# Fitting an antibody to a bacterial 8-oxo-dGTP diphosphatase

This site on a bacterial 8-oxo-dGTP diphosphatase mixes oily side chains with acidic and basic ones. The chemical problem is to cover the oily surface without stranding a charge away from water or a partner. The binder is an antibody Fv. Every structure and binding outcome here comes from computation, not experiment.

Target sequence: MVPVLAAIILNHDGSVLLAQRRPDKTNPLKWEFPGGKLKVKESPEYCLTREIEEELGLKIAVRQLFSAVNYSYPHENILLLAYFAELMTGSLRLSDHKEIRWVPIEKLVNYELSPADIPIVEKLVENFKGSYPSLFSL

Starting design: VH: QVQLVQSGAEMKKPGASVKVSCKASGYTFTDYLIHWVRQAPGQGLEWMGWINPDNGKTNYAQKFQDWVTMTRDTSINTAYMELRLRSDDTAVYYCARLIVFFFKPALGDWGQGTLVTVSS VL: DIQMTQSPSFLSASVGDRVTITCRASQGIKKYLAWYQQKPGKAPKLLIYAADTLHRGVPSRFGGSGSGTEFTLTISSLQPEDFATYYCQQLYSKSLTFGPGTKVEIK

Computed backbone of the complex, before any changes:
């Protein structure tokens, strides 16, 4: 089982960053929370900080673990650990993804997500609806 | 950079209507509720209602239910508040964007306000 | 509708003073409360959301606390730019309501 980290990066208005996979990658053109595989002797926080800077040119502050997904692909099993993070600084620079979008939590369901990210989005939307049902026409 | 820019001041008589515009920039207009809040001279803030720009659904404060109409035009990222005026409706009218951060809401961005003066 | 009250309505203070403003809801609103600052002729500005969390860019001398029906805004060392009117707002129910405001003036 391979530990993989993902960052749920919040902008100041509460929107989260989705990144679209390149067409030449597995799960082509699917949307995901950005991140990467945990290296030997890396903390989760350092791993996410490093991966996000390398892939997107952004500096983030890693916050709490939100969700863990045990997902089986045909050729590997992953433990996907999704952490909340806050955007700090940086100029967006795409190296591994086709596109990014800042998306409010309730709109995440409108995107074709990588399979392992689907449970994370479902939990985010469930928590959002439970916290604030009276302001939105859900 | 998020910005809400409102139309200019209006002077009206009782029984007329006013339509205040609020043009949004720096974010995806259809992704956030727009609220309208008014403030009579020397008085506090009074919530009037909101519109969901994505689908046009509205929620009005009961006081305004028969008097206000909130609309939007998504092709120009603009929300509107139209009010059938009475003599006590002189106020500054604000639009504001609702934001939700870590599942908690607030009015995070505000327009500059539009003074509507009602005089006989 | 959930009625919101604030105390005091009016407060005179000097630069450097610690200021405390109280907001009360007519029924429980958990932590769904925001604080706004408004200067004359200007739009309100968000200070605090979720009762106790500073909005980005708000100075650390501002603090909020409370849950349920009673909430407090504190300014630990009043600065010249803090003379303004402060409003609480509940965002718990379908009909959002503001408190009546607390005006903070220079002594």
């Amino acid at each position: 089982m391979v530990p993989v980290l993902a960052a749920i990066i919040l902008n100041h208005d509460g929107s989260v960053l989705l990144a679209q996979r390149r067409p030449d990658k597995t799960n082509p053109l699917k949307w995901e929370f950005p991140g990467g595989k945990l290296k030997v002797k890396e903390s989760p926080e350092y791993c996410l900080t490093r991966e996000i800077e390398e892939e997107l040119g952004l500096k983030i502050a890693v916050r709490q673990l939100f969700s863990a997904v045990n997902y089986s692909y045909p050729h590997e099993n992953i433990l996907l650990l999704a952490y909340f993070a806050e955007l700090m600084t940086g100029s967006l620079r795409l190296s591994d993804h086709k596109e990014i979008r800042w998306v409010p939590i309730e709109k995440l369901v409108n995107y074709e997500l990588s399979p392992a990210d689907i449970p994370i989005v479902e939990k985010l939307v469930e928590n959002f609806k439970g916290s604030y049902p009276s302001l939105f026409s859900l | 950079q998020v910005q809400l820019v409102q139309s200019g001041a209006e002077m009206k008589k009782p029984g007329a209507s006013v339509k205040v515009s609020c043009k949004a920039s720096g974010y995806t207009f259809t992704d956030y509720l727009i609220h309208w809040v008014r403030q009579a001279p020397g008085q506090g803030l009074e919530w009037m209602g909101w519109i969901n720009p994505d689908n046009g659904k509205t929620n009005y404060a009961q006081k305004f239910q028969d008097w206000v109409t909130m609309t939007r035009d998504t092709s120009i990222n603009t929300a509107y508040m139209e009010l059938r005026l009475r003599s006590d409706d002189t106020a500054v009218y604000y639009c504001a964007r609702l934001i939700v951060f870590f599942f908690k809401p607030a009015l995070g961005d505000w327009g500059q306000g539009t003074l509507v003066t009602v005089s006989s | 509708d959930i009625q919101m009250t604030q105390s005091p309505s009016f407060l005179s203070a000097s630069v450097g003073d610690r200021v405390t403003i109280t907001c009360r809801a007519s029924q429980g609103i958990k932590k769904y409360l925001a604080w706004y600052q408004q200067k004359p002729g200007k739009a309100p500005k968000l200070l605090i959301y979720a009762a106790d969390t500073l909005h980005r860019g708000v100075p650390s001398r501002f603090g909020g606390s409370g849950s349920g029906t009673e909430f407090t805004l504190t300014i630990s060392s009043l600065q010249p730019e803090d003379f303004a009117t402060y409003y609480c707002q509940q965002l718990y129910s379908k009909s959002l309501t503001f408190g009546p405001g607390t005006k903070v003036e220079i002594k």

H: and L: mark the antibody's heavy and light chains, unprefixed residues belong to the target, and numbering is sequential along each chain. Each variant is made from, and compared with, the best design so far, called the parent sequence.

## 1. H:Phe101 and L:Leu96

In CDR-H3, H:Phe101 rests against His12, Gly14 and Glu86, while L:Leu96 in CDR-L3 has no steady contact. What follows from changing H: phenylalanine 101 to threonine and L: leucine 96 to isoleucine?

Prediction: The pair weakens binding, and the parent sequence stays. No reliable complex emerges. Threonine may be too small to replace the ring, though the changes are not separated here.

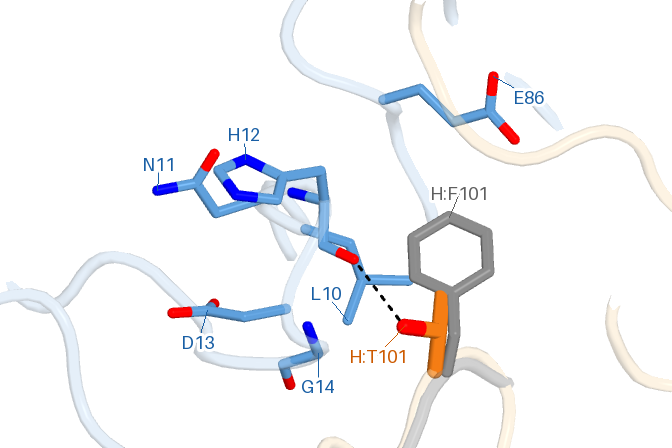
H: phenylalanine 101 to threonine near His12, Gly14 and Glu86, with the old side chain gray, the new one orange and target residues blue. In every panel, a dashed line is a polar contact in that particular model; the text follows the consensus of the predictions, so the two can differ.

## 2. H:Pro105

H:Pro105 in CDR-H3 lies against Tyr132. What happens on changing H: proline 105 to glutamate?

Prediction: The modelled interaction gets weaker, so proline stays. The binding geometry becomes uncertain, perhaps because a flexible, charged residue neither braces the loop nor suits the aromatic neighbor.

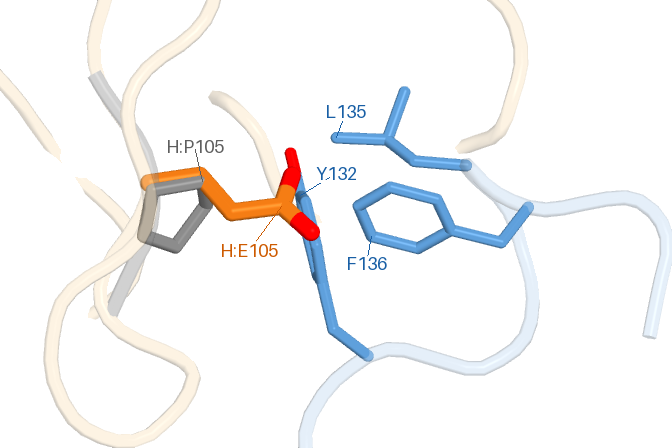
H: proline 105 to glutamate, laid onto the parent's pose, with Tyr132, Leu135 and Phe136.

## 3. H:Val100

H:Val100 in CDR-H3 makes a nonpolar contact with Phe128. How does H: valine 100 to lysine fare?

Prediction: It binds much more tightly and becomes the parent sequence. Lysine forms a salt bridge with Glu106, lies against Phe136 and hydrogen-bonds to that residue's backbone. Its reach and positive tip probably explain the gain, outweighing lost hydrogen bonds from CDR-H1 to Asp13 and Lys107.

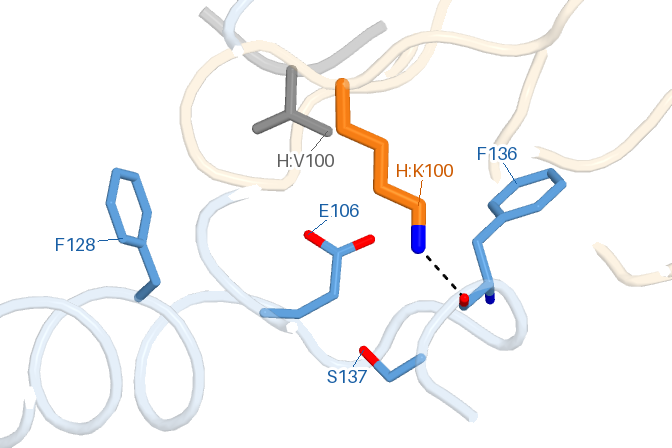
H: valine 100 to lysine, with Glu106, Phe128 and Phe136.

## 4. H:Leu98

H:Leu98 in CDR-H3 now touches Phe136. What comes of H: leucine 98 to tyrosine?

Prediction: Binding is much weaker, and leucine is kept. Tyrosine finds no steady partner, the antibody shifts, and H:Lys100 loses its packing against Phe136. The larger ring likely fits poorly here.

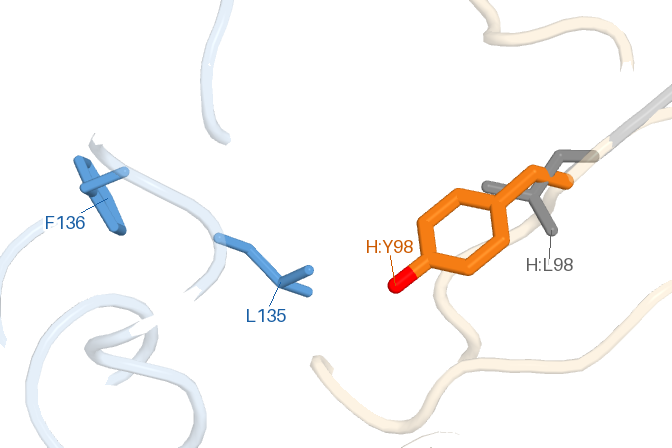
H: leucine 98 to tyrosine, with Leu135 and Phe136.

## 5. H:Asp31 and L:Tyr32

H:Asp31 in CDR-H1 contacts Pro104, and L:Tyr32 in CDR-L1 contacts Tyr132. What is the effect of H: aspartate 31 to asparagine with L: tyrosine 32 to glycine?

Prediction: The variant scores below the parent sequence and is dropped. Asparagine keeps Pro104 and hydrogen-bonds to Lys107, but glycine only grazes Tyr132 and the antibody moves. Losing the aromatic contact may cost more than the new bond returns.

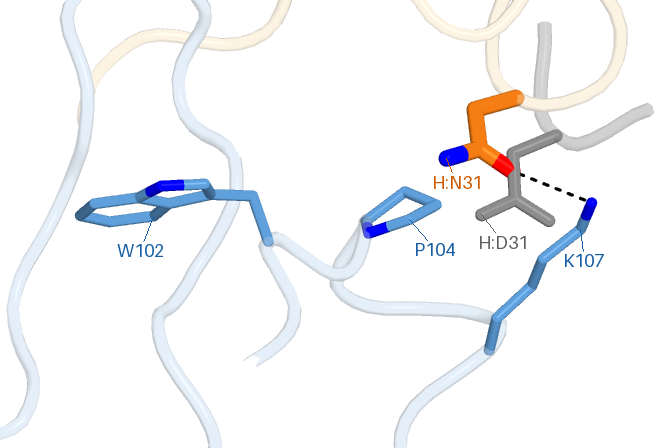
H: aspartate 31 to asparagine, with Trp102, Pro104 and Lys107.

## 6. H:Asp31 and L:Tyr32 again

The same residues still touch Pro104 and Tyr132, respectively. What about H: aspartate 31 to alanine with L: tyrosine 32 to leucine?

Prediction: This pair is strongly damaging and is discarded. The complex cannot be placed reliably. Both variants at these positions remove an acid and an aromatic ring, so either loss could matter.

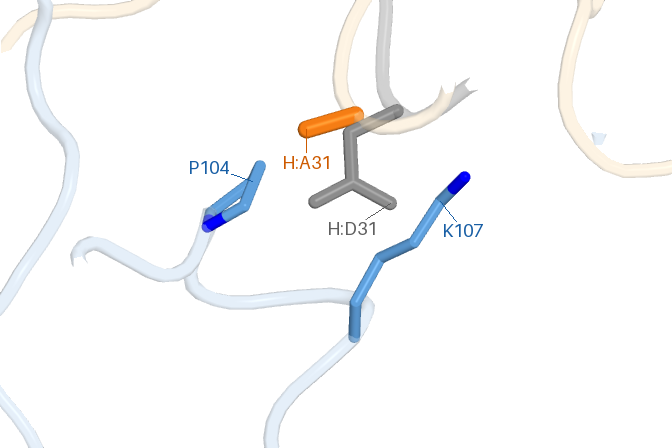
H: aspartate 31 to alanine, with Pro104 and Lys107.

## 7. H:Ile99 and H:Phe102

In CDR-H3, H:Ile99 touches Asp13, and H:Phe102 covers Leu10, Phe84, Ile105 and Phe128. How does binding respond to H: isoleucine 99 to asparagine plus H: phenylalanine 102 to leucine?

Prediction: It weakens greatly, leaving the parent sequence in place. No dependable arrangement is found. Leucine may underfill the oily patch, or asparagine may unsettle the loop.

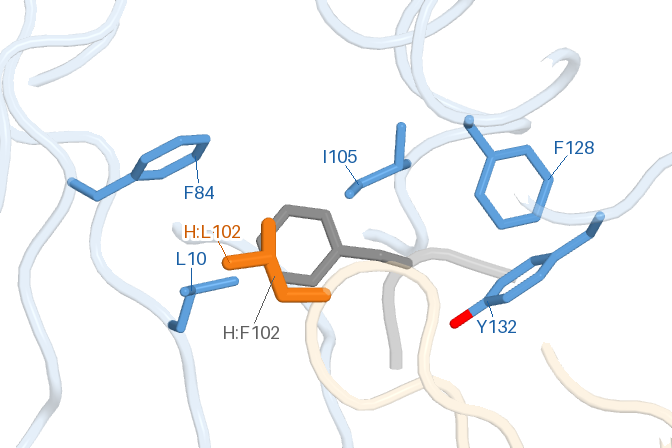
H: phenylalanine 102 to leucine, with Leu10, Phe84, Ile105 and Phe128.

## 8. H:Phe103

H:Phe103 in CDR-H3 sits against Glu106 and Phe128. What does H: phenylalanine 103 to tyrosine do?

Prediction: It is tolerated, with essentially unchanged binding, and is not adopted. Tyrosine keeps both neighbors and also touches Ile105, Val125 and Lys129. The retained ring seems to do the work, since the hydroxyl makes no hydrogen bond to the target here.

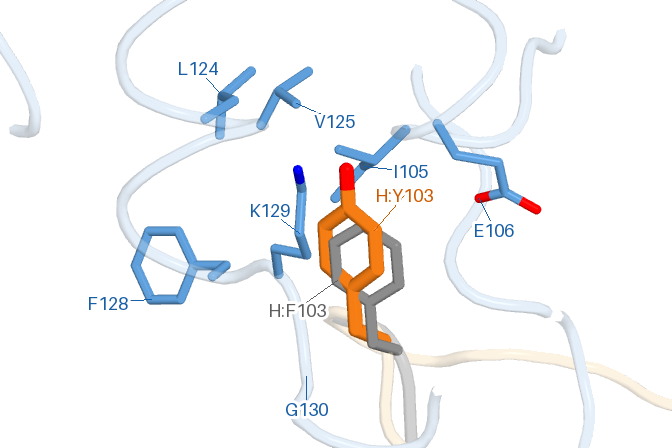
H: phenylalanine 103 to tyrosine, with Ile105, Glu106, Val125, Phe128 and Lys129.

## 9. H:Asp31, H:Phe102 and L:Leu96

H:Asp31 touches Pro104, H:Phe102 covers the patch around Phe84, and L:Leu96 now meets Phe136. What results from H: aspartate 31 to histidine, H: phenylalanine 102 to tyrosine and L: leucine 96 to aspartate?

Prediction: The variant binds more weakly and is set aside. Histidine contacts Pro104 and Lys107, tyrosine hydrogen-bonds to Glu86, and aspartate hydrogen-bonds to Tyr132. However, both L:Asp96 and H:Lys100 lack the earlier packing on Phe136. The new polar bonds may not repay that loss, though no single change can be blamed.

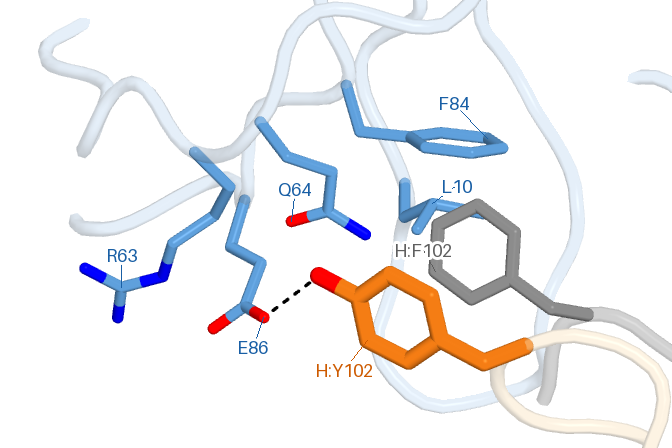
H: phenylalanine 102 to tyrosine, with the old binder laid onto the new pose, near Leu10, Phe84 and Glu86.

## 10. L:Leu96

L:Leu96 rests on Phe136. How does L: leucine 96 to isoleucine fare alone?

Prediction: Binding is about level, and leucine stays. Isoleucine, similarly sized and oily, preserves the contact. This points to H:Thr101 as the trouble in variant 1, although that variant had a different parent sequence.

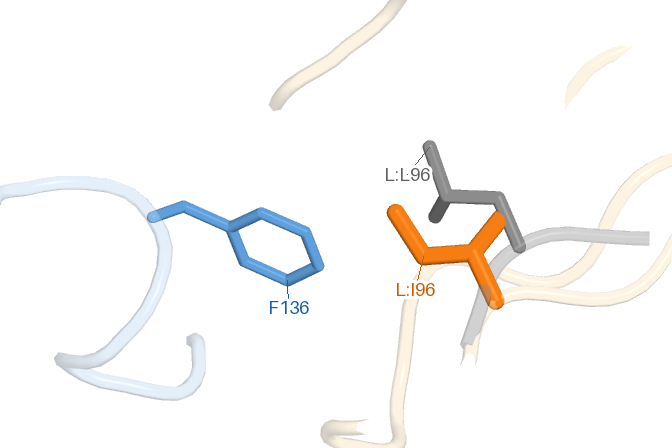
L: leucine 96 to isoleucine, with Phe136.

## 11. H:Arg97, H:Phe103 and L:Arg56

H:Arg97 in CDR-H3 forms a salt bridge with Asp13, and H:Phe103 touches Glu106 and Phe128. L:Arg56 in CDR-L2 hydrogen-bonds to His12 and the Leu87 backbone. What follows from H: arginine 97 to lysine, H: phenylalanine 103 to leucine and L: arginine 56 to lysine?

Prediction: The variant scores far below the parent sequence, which stands. Its placement is uncertain. Lysine keeps arginine's charge but not its broad hydrogen-bonding head, and leucine lacks the ring; any of these losses could contribute.

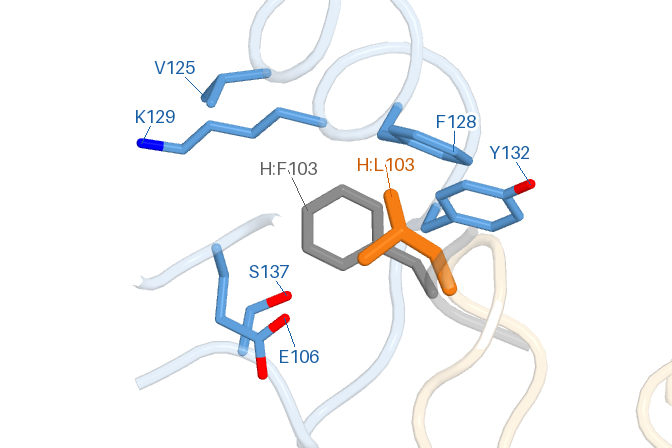
H: phenylalanine 103 to leucine, laid onto the parent's pose, with Glu106, Phe128 and Tyr132.

## 12. H:Lys100, H:Phe102 and L:Arg56

H:Lys100 pairs with Glu106, H:Phe102 covers the oily patch, and L:Arg56 bonds to His12 and the Leu87 backbone. What happens with H: lysine 100 to arginine, H: phenylalanine 102 to methionine and L: arginine 56 to leucine?

Prediction: The modelled interaction weakens, and none is kept. Arginine lies against Phe128, Tyr132 and Leu135 and makes a backbone bond with Asp13, but misses Glu106. Methionine retains only Leu10 and Phe84, while leucine touches His12 without hydrogen bonding. The lost polar links and thinner packing plausibly share the cost.

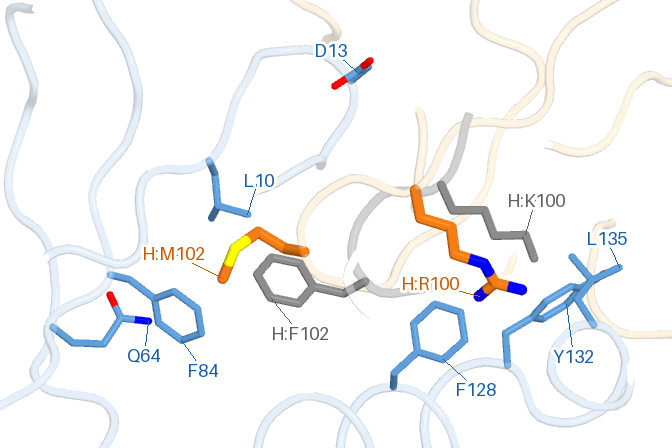
H: lysine 100 to arginine and H: phenylalanine 102 to methionine, with Leu10, Asp13, Phe84, Phe128, Tyr132 and Leu135.

## 13. H:Phe103, L:Ser93 and L:Lys94

H:Phe103 contacts Glu106 and Phe128. In CDR-L3, L:Ser93 brushes Leu135 and Phe136, and L:Lys94 leans on Leu135. How do H: phenylalanine 103 to leucine, L: serine 93 to aspartate and L: lysine 94 to arginine fare together?

Prediction: They weaken binding sharply and are left behind. No trustworthy complex results. H:Leu103 also appears in variant 11, suggesting that the ring matters, though an acid beside oily residues could hurt too.

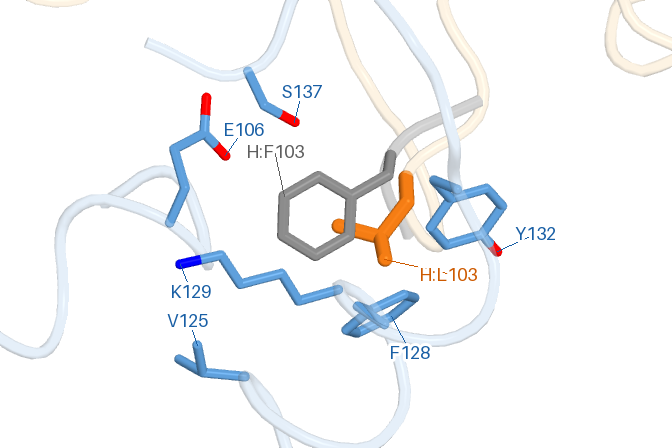
H: phenylalanine 103 to leucine, laid onto the parent's pose, near Glu106, Val125 and Phe128.

## 14. H:Ile99 and L:Ser93

H:Ile99 touches Asp13, and L:Ser93 skims Leu135 and Phe136. What comes of H: isoleucine 99 to leucine with L: serine 93 to glycine?

Prediction: The variant binds far more weakly, so the parent sequence holds. Leucine still touches Asp13, glycine has no steady contact, and H:Arg97 and H:Phe101 lose packing on Asp13 and Gly14, respectively. These modest differences do not readily explain so large a drop.

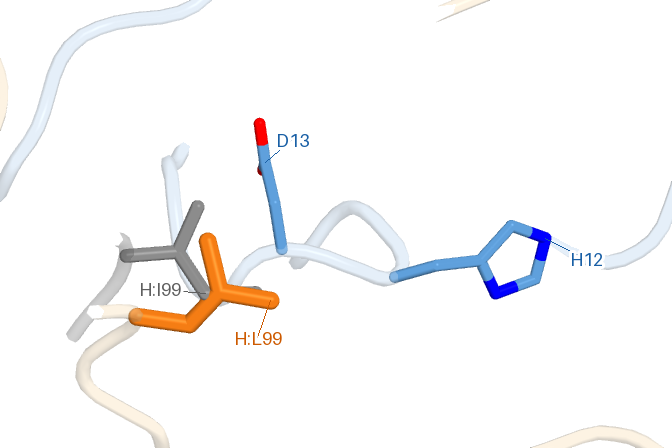
H: isoleucine 99 to leucine, with His12 and Asp13.

## 15. H:Trp50 and H:Lys104

Neither H:Trp50 in CDR-H2 nor H:Lys104 in CDR-H3 holds a steady target contact in the parent sequence. What is the effect of H: tryptophan 50 to leucine with H: lysine 104 to isoleucine?

Prediction: The pair strengthens binding, and both changes carry forward. Leucine meets Leu135, and isoleucine lightly touches Tyr132. Compact oily side chains may suit this nonpolar stretch of the target, but the credit cannot be divided.

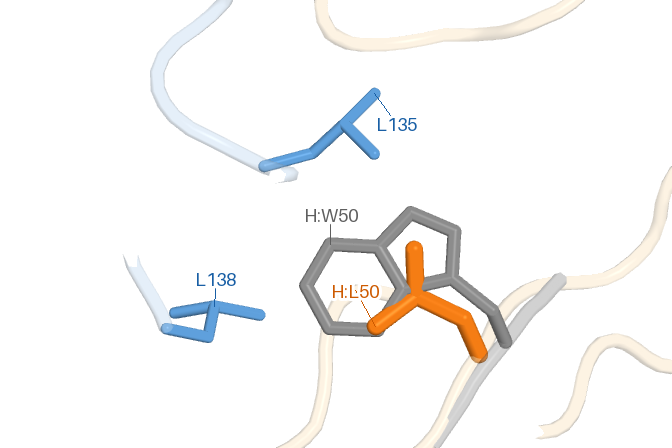
H: tryptophan 50 to leucine, with Leu135 and Leu138.

## 16. H:Phe103 and H:Ile104

H:Phe103 now contacts Ile105, Glu106, Val125, Phe128, Lys129 and Tyr132, while H:Ile104 grazes Tyr132. What follows from H: phenylalanine 103 to tyrosine and H: isoleucine 104 to tyrosine?

Prediction: Binding becomes much weaker, and neither is adopted. H:Tyr103 lies against Asn127, Phe128 and Ser131, H:Tyr104 finds no steady partner, and heavy-chain contacts with Phe136 and Leu138 disappear. Since H:Tyr103 is tolerated in variant 8, the bulk of H:Tyr104 is the likelier cause.

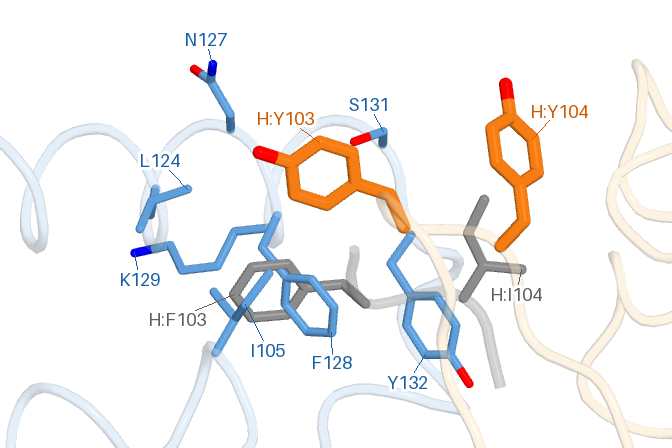
H: phenylalanine 103 to tyrosine and H: isoleucine 104 to tyrosine, with Asn127, Phe128, Ser131 and Tyr132.

## 17. H:Tyr32, H:Phe102 and H:Phe103

H:Tyr32 in CDR-H1 touches Pro104, H:Phe102 covers the patch around Phe84, and H:Phe103 lies along Val125, Phe128 and their neighbors. What results from H: tyrosine 32 to phenylalanine, H: phenylalanine 102 to tyrosine and H: phenylalanine 103 to tyrosine?

Prediction: The variant binds more tightly and becomes the parent sequence. H:Phe32 rests on Asp13. H:Tyr102 keeps Leu10 and Phe84 and hydrogen-bonds to Glu86, while H:Tyr103 keeps Ile105 and Phe128 and bonds to the Leu124 backbone. Rings that both pack and hydrogen-bond may help, but both tyrosines also occur in weaker variants, so the gain belongs to the combination.

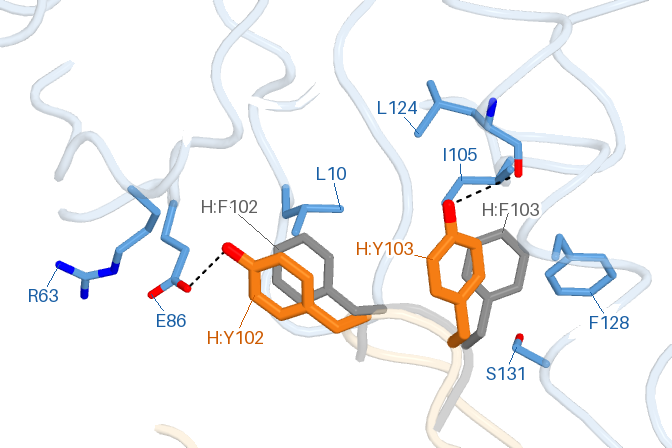
H: phenylalanine 102 to tyrosine and H: phenylalanine 103 to tyrosine, with the old binder laid onto the new pose, near Leu10, Glu86, Leu124 and Phe128.

## What the predictions favor

Variant 17 is the best design, predicted to bind far more tightly than the start, with a confidently modelled interface. It carries H:Phe32, H:Leu50, H:Lys100, H:Tyr102, H:Tyr103 and H:Ile104, and its light chain is unchanged.

Final design: VH: QVQLVQSGAEMKKPGASVKVSCKASGYTFTDFLIHWVRQAPGQGLEWMGLINPDNGKTNYAQKFQDWVTMTRDTSINTAYMELRLRSDDTAVYYCARLIKFYYIPALGDWGQGTLVTVSS VL: DIQMTQSPSFLSASVGDRVTITCRASQGIKKYLAWYQQKPGKAPKLLIYAADTLHRGVPSRFGGSGSGTEFTLTISSLQPEDFATYYCQQLYSKSLTFGPGTKVEIK

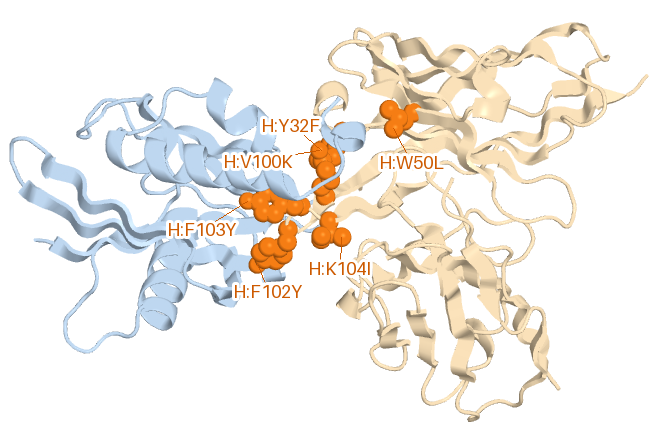
The final complex, with the target pale blue, the binder pale orange and side chains that differ from the start as orange spheres.

The predictions favor an aromatic CDR-H3 tip: H:Phe101 beside His12, and rings at H:102 and H:103 over Leu10, Phe84, Ile105 and Phe128. Tyrosines can serve at the latter positions, with hydroxyls reaching Glu86 and the Leu124 backbone. The clearest single gain is H:Lys100, paired with Glu106.

Around this core, the preferred design keeps H:Arg97 on Asp13, L:Arg56 on His12, H:Asp31 and H:Asp54 on Lys107, and H:Pro105 and L:Tyr32 on Tyr132. Compact oily residues appear to suit H:50, H:98, H:99, H:104 and L:96, although even leucine for H:Ile99 is suspect.

The models argue against tyrosine at H:98 and glutamate at H:105. Less directly, since these changes come in groups, they discourage non-aromatic residues at the tip, a bulky ring at H:104, and giving up oily packing merely to add hydrogen bonds.